Biochemist: The target is the protein Syd: MSNEAKAALDRLLRRYLENCQRASGSLPILEHDPGWPSECQVGEPDADGMVRWRPRERDTVADFSGLERALDVEIHSDIKIFYGSYWGSAMEFEAAEGGVSLIQIWNDDDFDRLAENIIGHAMAKQRIHAPLTIFIACTDEDELMLSVDNETGRVVLEDPGSQPIREISPSLEEFLDGLQPVAESEG

The starting nanobody, numbered sequentially along its chain, is: QLQLQESGPGLVKPSETLSLTCTVSGGSVRSRSYYWGWIRQPPGKGLEWIGDIDWRKFTKYNPSLENRVTISVDTSKNQFSLKLSSVTAADTAVYYCARAPPSGPLVEDADVRGQGTLVTVSS

Backbone model:
């Protein structure tokens, strides 16, 4: 069974890499941390301490059972695909509503920190009887986030731990397909 | 060179909120490779991790303090801050802001630390 969200993610990451190649003639770069390894890293750090990287498809689908137990729910398949298909770093895009920084998981320890914040957000949502949502992107507006609604799969804009402000897209697939790469700034 | 500088009141009354700001120069709080956070050292004791925040604005707090602590970032000023509510004399300490690689708590793993600022909780 083909997954529409996976295909959209594959297309987006291809667009991202093609744009990096056109804009700079290279892979994207970030500050190197020798204690924070990832399969995404390519080659050695340069003299300025920067290392090249690229999104890297995982050999096996990530295991979300721990997060599902902590949340006491089944996580939407689109969310599992979004976080479980690739290793990666944050990537900058332009959405119809403005700039977004797409969240990805760099390595296993990065996932643990993200999961803790997802759980904290879910608990805050439960306290106010708001729908469960899972973060997928930061926005350029203060603390506003984009999240997938766990029940419906739609993408919403929200403050963490609060009621959704509005729907941004009816699905993750449509949201990802609407993103355009921007010049990366890493600093 | 990356530098971190703590600022804020050195004296706070019991039951009030301790508020400190860390100003980052020579680098960016938006760096996707680092956590930014707060450590303290009470008189005669070792370093205690308070908490940290990353570029996603996601936080992690010491469980012993989590009900009283808020860490936030102001990207426009290249600063991050600590608020610790309902303070008592036990919160008297030297407070440090720090940057660390993402591999764990800032204690002993910080690669850059501020000079520290003493905050005394007293009437």
């Amino acid at each position: 069974m083909s997954n529409e969200a996976k295909a959209a993610l594959d297309r987006l990451l291809r667009r991202y890499l093609e744009n990096c190649q056109r804009a700079s003639g290279s892979l994207p770069i970030l500050e190197h941390d020798p204690g924070w390894p990832s399969e995404c890293q390519v080659g050695e750090p340069d003299a300025d301490g920067m290392v090249r990287w690229r999104p890297r498809e995982r050999d096996t689908v990530a295991d979300f059972s721990g997060l599902e137990r902590a949340l006491d729910v089944e996580i939407h398949s689109d969310i599992k695909i979004f976080y479980g298909s690739y290793w990666g770093s944050a990537m900058e895009f332009e959405a119809a509503e403005g700039g977004v920084s797409l969240i990805q998981i760099w390595n296993d320890d990065d996932f643990d920190r993200l999961a803790e914040n997802i759980i904290g957000h879910a608990m805050a949502k439960q306290r106010i009887h708001a729908p469960l949502t899972i973060f997928i992107a930061c926005t350029d507006e203060d603390e506003l986030m984009l999240s997938v609604d766990n029940e419906t799969g739609r993408v919403v804009l929200e403050d963490p731990g609060s009621q959704p402000i509005r729907e941004i897209s009816p699905s993750l697939e449509e949201f990802l397909d609407g993103l355009q790469p921007v010049a990366e700034s890493e600093g | 060179q990356l530098q971190l500088q703590e600022s804020g009141p050195g004296l706070v009354k019991p039951s009030e909120t301790l508020s400190l700001t860390c100003t980052v120069s020579g680098g960016s709080v938006r760096s996707r490779s680092y956590y930014w956070g707060w450590i303290r050292q009470p008189p005669g004791k070792g370093l205690e991790w308070i908490g940290d925040i990353d570029w996603r604005k996601f936080t992690k707090y010491n469980p012993s303090l989590e009900n009283r602590v808020t860490i936030s970032v102001d990207t426009s000023k290249n600063q991050f801050s600590l608020k610790l509510s309902s303070v008592t004399a036990a919160d008297t300490a030297v407070y440090y802001c720090a940057r660390a690689p993402p591999s764990g708590p800032l204690v002993e793993d910080a690669d850059v630390r501020g000079q520290g600022t003493l905050v005394t909780v007293s009437s």

Structural biologist: Every structure and binding outcome here is predicted, not measured.

Biochemist: If we make F58->D in CDR2, do we lose predicted affinity?

Structural biologist: Yes, it falls sharply. The phenylalanine rests against Syd's L114, N117, F135 and M145, and its backbone hydrogen-bonds to Syd's R113. With aspartate, no reliable binding arrangement emerges, probably because a small, charged group suits this largely hydrophobic patch poorly.

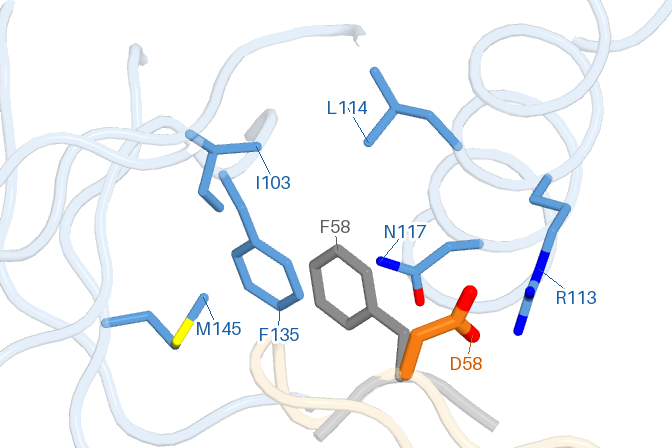
F58->D near Syd's L114, N117, F135 and M145, with the old side chain gray, the new one orange and target residues blue. In every panel, a dashed line is a polar contact in that particular model; a bond that most other predictions lack is treated as absent in the text.

Biochemist: True or false: S33->N in CDR1 strengthens predicted binding.

Structural biologist: False; it is essentially unchanged. Serine hydrogen-bonds to the backbone of Syd's E31, whereas asparagine only grazes Syd's L30 and S89. The nanobody shifts, losing salt bridges to Syd's E92 and R113, but new contacts, including a bridge from binder R99 to Syd's E31, may compensate.

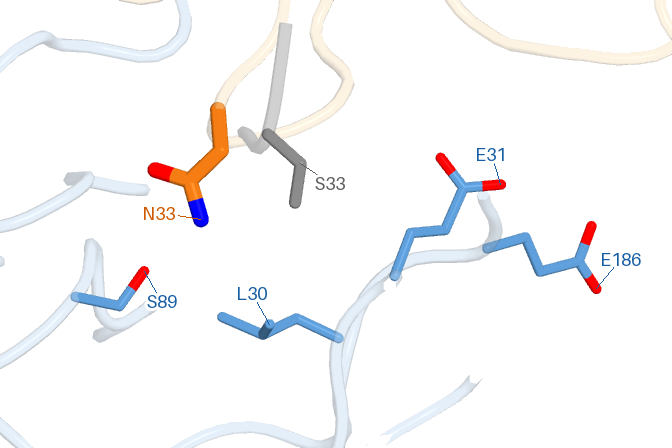
S33->N beside Syd's L30, E31 and S89.

Biochemist: True or false: relative to the incumbent, still our starting design, K57->R would favor binding.

Structural biologist: True, and the predicted gain is large. This CDR2 residue keeps its hydrogen bond to the backbone of Syd's D142 and now also lies against Syd's F135 and M145. Arginine's longer reach and flat guanidinium group may cover that surface better. This variant becomes the incumbent.

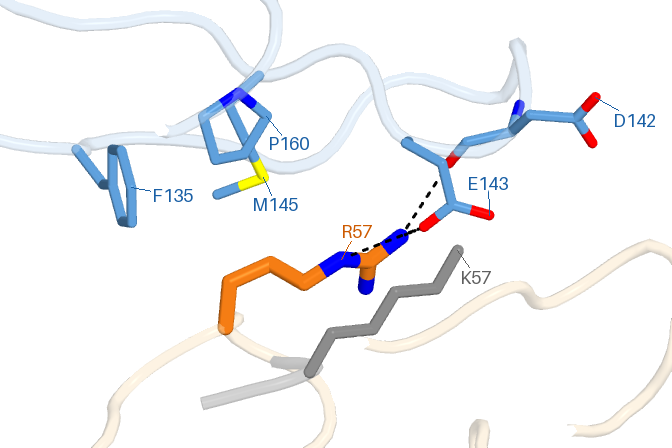
K57->R with Syd's F135, D142 and M145.

Biochemist: How would you rate D54->F in CDR2?

Structural biologist: Very harmful, by the prediction. Aspartate forms a salt bridge with Syd's R113; phenylalanine can lean on that arginine but cannot balance its charge. The nanobody moves and its D52 also loses a bridge to R113, so the damage seems to spread beyond one position.

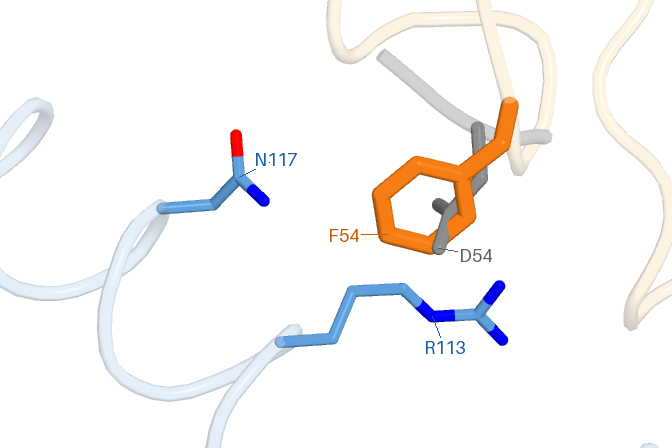
D54->F near Syd's R113 and N117.

Biochemist: If we make R56->S in CDR2, do we expect to lose affinity?

Structural biologist: Yes, predicted affinity drops steeply. Arginine lies against Syd's I103 and pairs with its D110, despite the like charge of Syd's R113 nearby. Serine presumably lacks the length and charge for either job, and the complex cannot be placed with confidence.

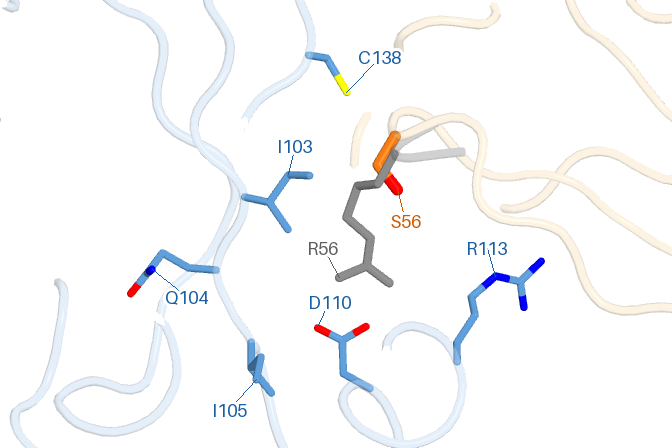
R56->S among Syd's I103, D110 and R113.

Biochemist: True or false: P101->F in CDR3 strengthens modelled binding.

Structural biologist: True, it improves, and the change joins K57->R in the incumbent. Proline only brushes Syd's D33, while phenylalanine spreads across E31, H32 and D33 of the target. The broader contact plausibly explains the gain, although other contacts adjust too: binder R57, for example, leaves Syd's M145.

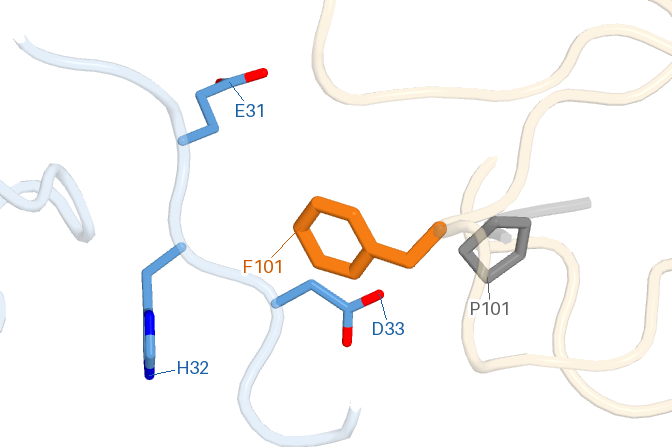
P101->F alongside Syd's E31, H32 and D33.

Biochemist: True or false: relative to this incumbent, Y35->V in CDR1 would favor binding.

Structural biologist: False; it is predicted to disfavor binding. Tyrosine sits against Syd's R113, which the shorter valine hardly reaches. The ring may help hold that arginine in place. Binder F58 also loses contact with Syd's F135, and binder T59 its backbone hydrogen bond to Syd's N117.

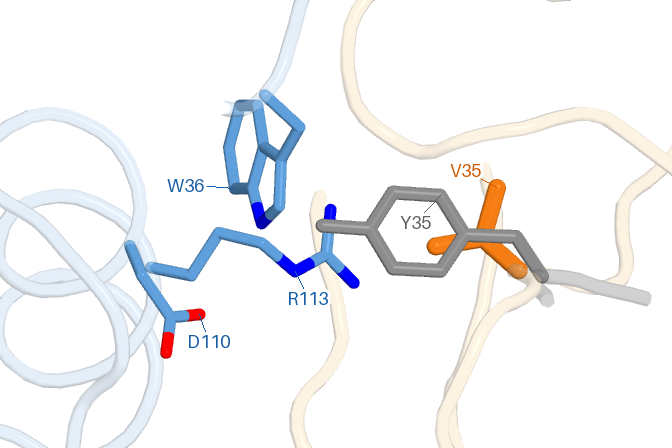
Y35->V with Syd's W36, D110 and R113.

Biochemist: Rate D52->Q in CDR2 for its effect on binding.

Structural biologist: Severely harmful, the prediction says. Aspartate makes a salt bridge to Syd's R113, and with glutamine no convincing complex forms. A neutral amide can still hydrogen-bond, but apparently that cannot replace a short, negatively charged side chain here.

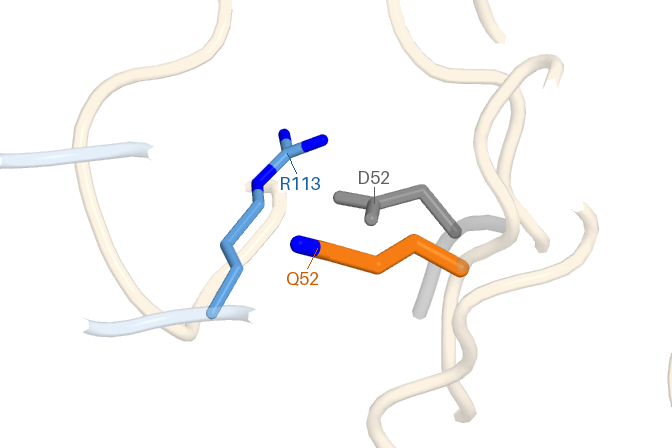
D52->Q beside Syd's R113.

Biochemist: If we make R32->T in CDR1, does computed affinity fall?

Structural biologist: No, it is kept, though with no gain the incumbent stays. Arginine forms salt bridges with Syd's E92 and E184 and touches its A90 and E186; threonine retains only the A90 contact. The contacts alone don't explain this tolerance, but the bridges may be worth little in competition with water.

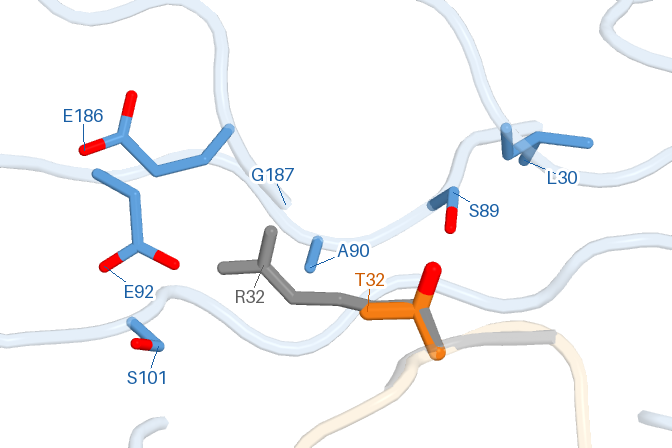
R32->T near Syd's A90, E92 and E186.

Biochemist: True or false: D52->L strengthens predicted binding.

Structural biologist: False; it gets much weaker. Leucine gives up the salt bridge to Syd's R113 and finds no lasting partner. The nanobody repositions, and its R32 trades contacts. Leucine branches much as aspartate does, which suggests that shape without charge is insufficient.

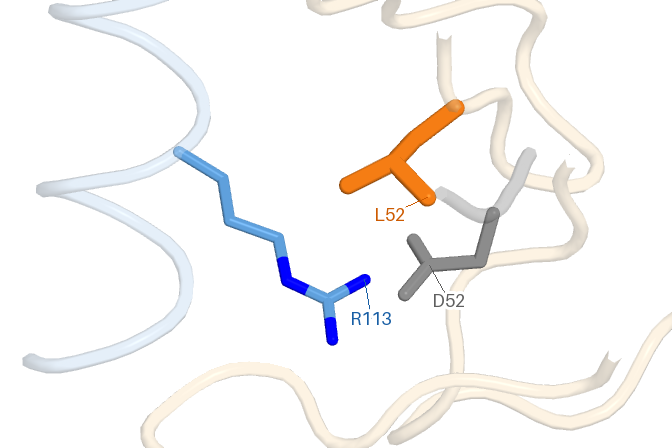
D52->L with Syd's R113.

Biochemist: True or false: against the incumbent, R56->K would favor binding.

Structural biologist: False; modelled binding weakens, though less than with serine. Lysine preserves both the contact with Syd's I103 and the bridge to its D110, so these don't account for the loss. Binder D54 now sits near Syd's D110, a possible repulsion, and arginine's broader head may suit this charged cluster better.

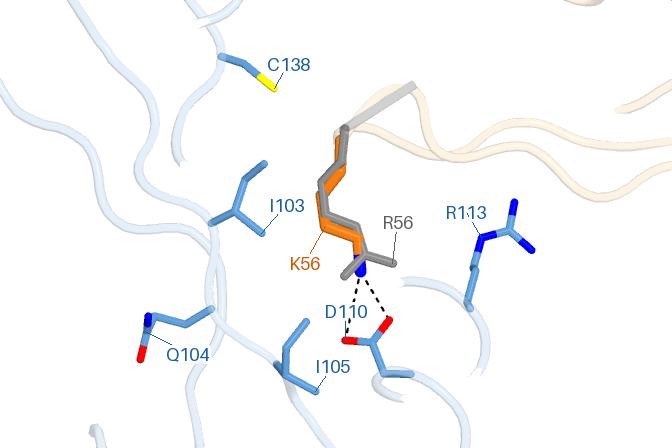
R56->K among Syd's I103, D110 and R113.

Biochemist: How do you rate S28->G in CDR1?

Structural biologist: Most likely neutral, going by the prediction. Serine only skims Syd's G187, and glycine has no persistent contact, so there seems little to lose.

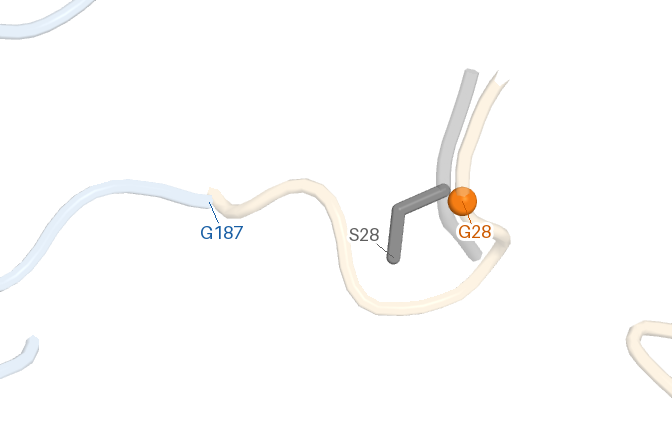
S28->G near Syd's G187.

Biochemist: If we make S28->Q instead, do we lose predicted affinity?

Structural biologist: No, it stays about level. Glutamine, like serine, makes only glancing contact with Syd's G187, which suggests a peripheral position. The incumbent keeps serine.

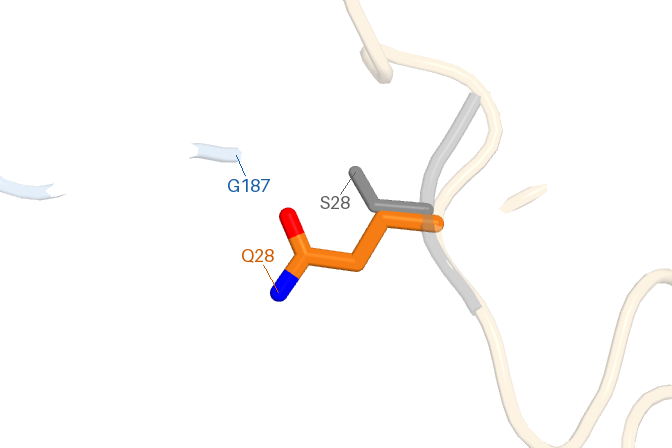
S28->Q near Syd's G187.

Biochemist: True or false: S31->T in CDR1 strengthens computed binding.

Structural biologist: False; it is about the same, and the change is not kept. Serine brushes Syd's E186 and G187, while threonine brushes Syd's E31. The extra methyl group appears to exchange one marginal contact for another.

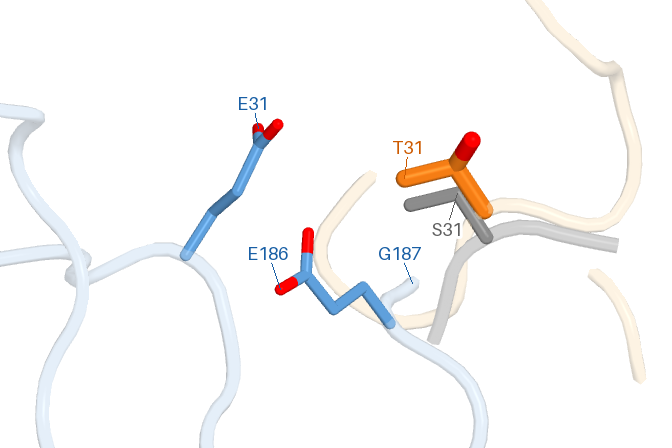
S31->T with Syd's E31, E186 and G187.

Biochemist: True or false: relative to the incumbent, S31->F would favor binding.

Structural biologist: False; binding is expected to weaken. The ring loses serine's light contacts and settles on no target residue. Binder F58 loses Syd's F135 and binder F101 loses Syd's H32, so the bulk may disturb how the loops sit.

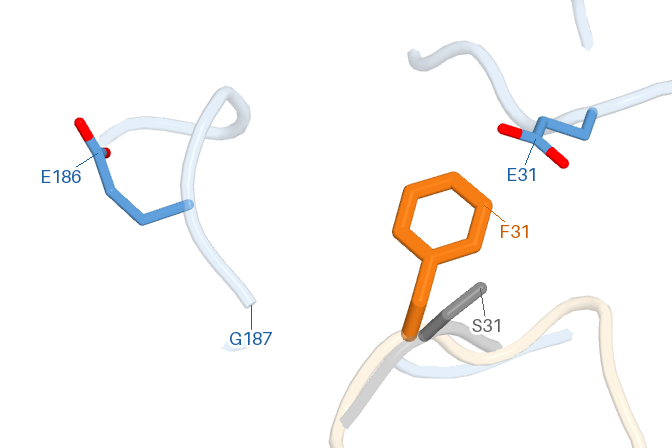
S31->F with Syd's E31, E186 and G187.

Biochemist: Rate D52->E as a change to the nanobody.

Structural biologist: Strongly harmful in the prediction. Glutamate still bridges to Syd's R113, but binder D54 loses its own bridge, and binder F58 loses both its backbone hydrogen bond to that arginine and its contact with Syd's F135. One extra methylene seems to upset the surrounding network. Taken with the glutamine and leucine trials, this suggests that both charge and length matter.

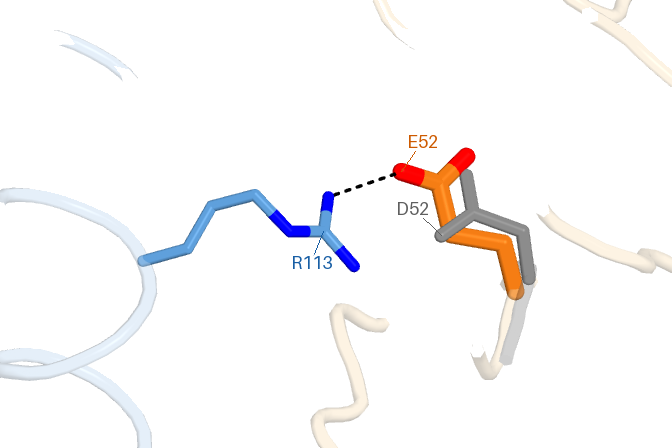
D52->E beside Syd's R113.

Biochemist: Which design ranks best overall?

Structural biologist: The K57->R/P101->F variant, with a confidently modelled interface and predicted binding far better than the start: QLQLQESGPGLVKPSETLSLTCTVSGGSVRSRSYYWGWIRQPPGKGLEWIGDIDWRRFTKYNPSLENRVTISVDTSKNQFSLKLSSVTAADTAVYYCARAFPSGPLVEDADVRGQGTLVTVSS

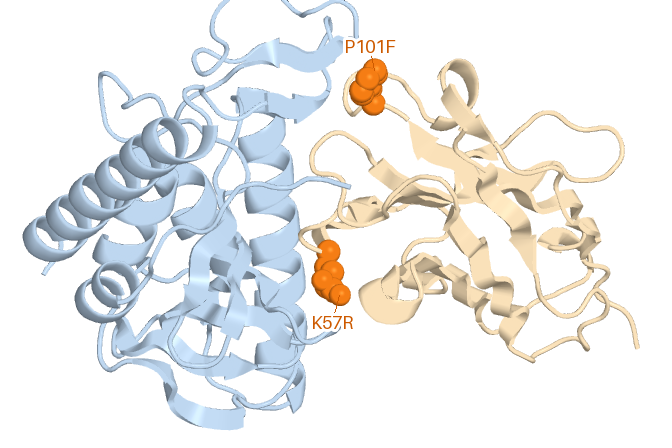
The final complex, with Syd pale blue, the nanobody pale orange and the K57->R/P101->F side chains as orange spheres.

Biochemist: So what does Syd want from a binder?

Structural biologist: The predictions favor a close fit around Syd's R113, with short acidic side chains at binder positions 52 and 54 and tyrosine at 35. In CDR2 they also favor F58 on the hydrophobic patch, and arginine over lysine at both 56, facing Syd's I103 and D110, and 57, facing its D142. In CDR3, phenylalanine at 101 covers Syd's E31 to D33 better than proline.

Binder positions 28, 32 and 33 tolerate the changes tried, and 31 accepts threonine. The predictions argue against a bulky ring at 31, smaller replacements like those tried at 35, 56 and 58, and removing the charge at 52 or 54. Even keeping the charge is not enough if the side chain at 52 grows longer.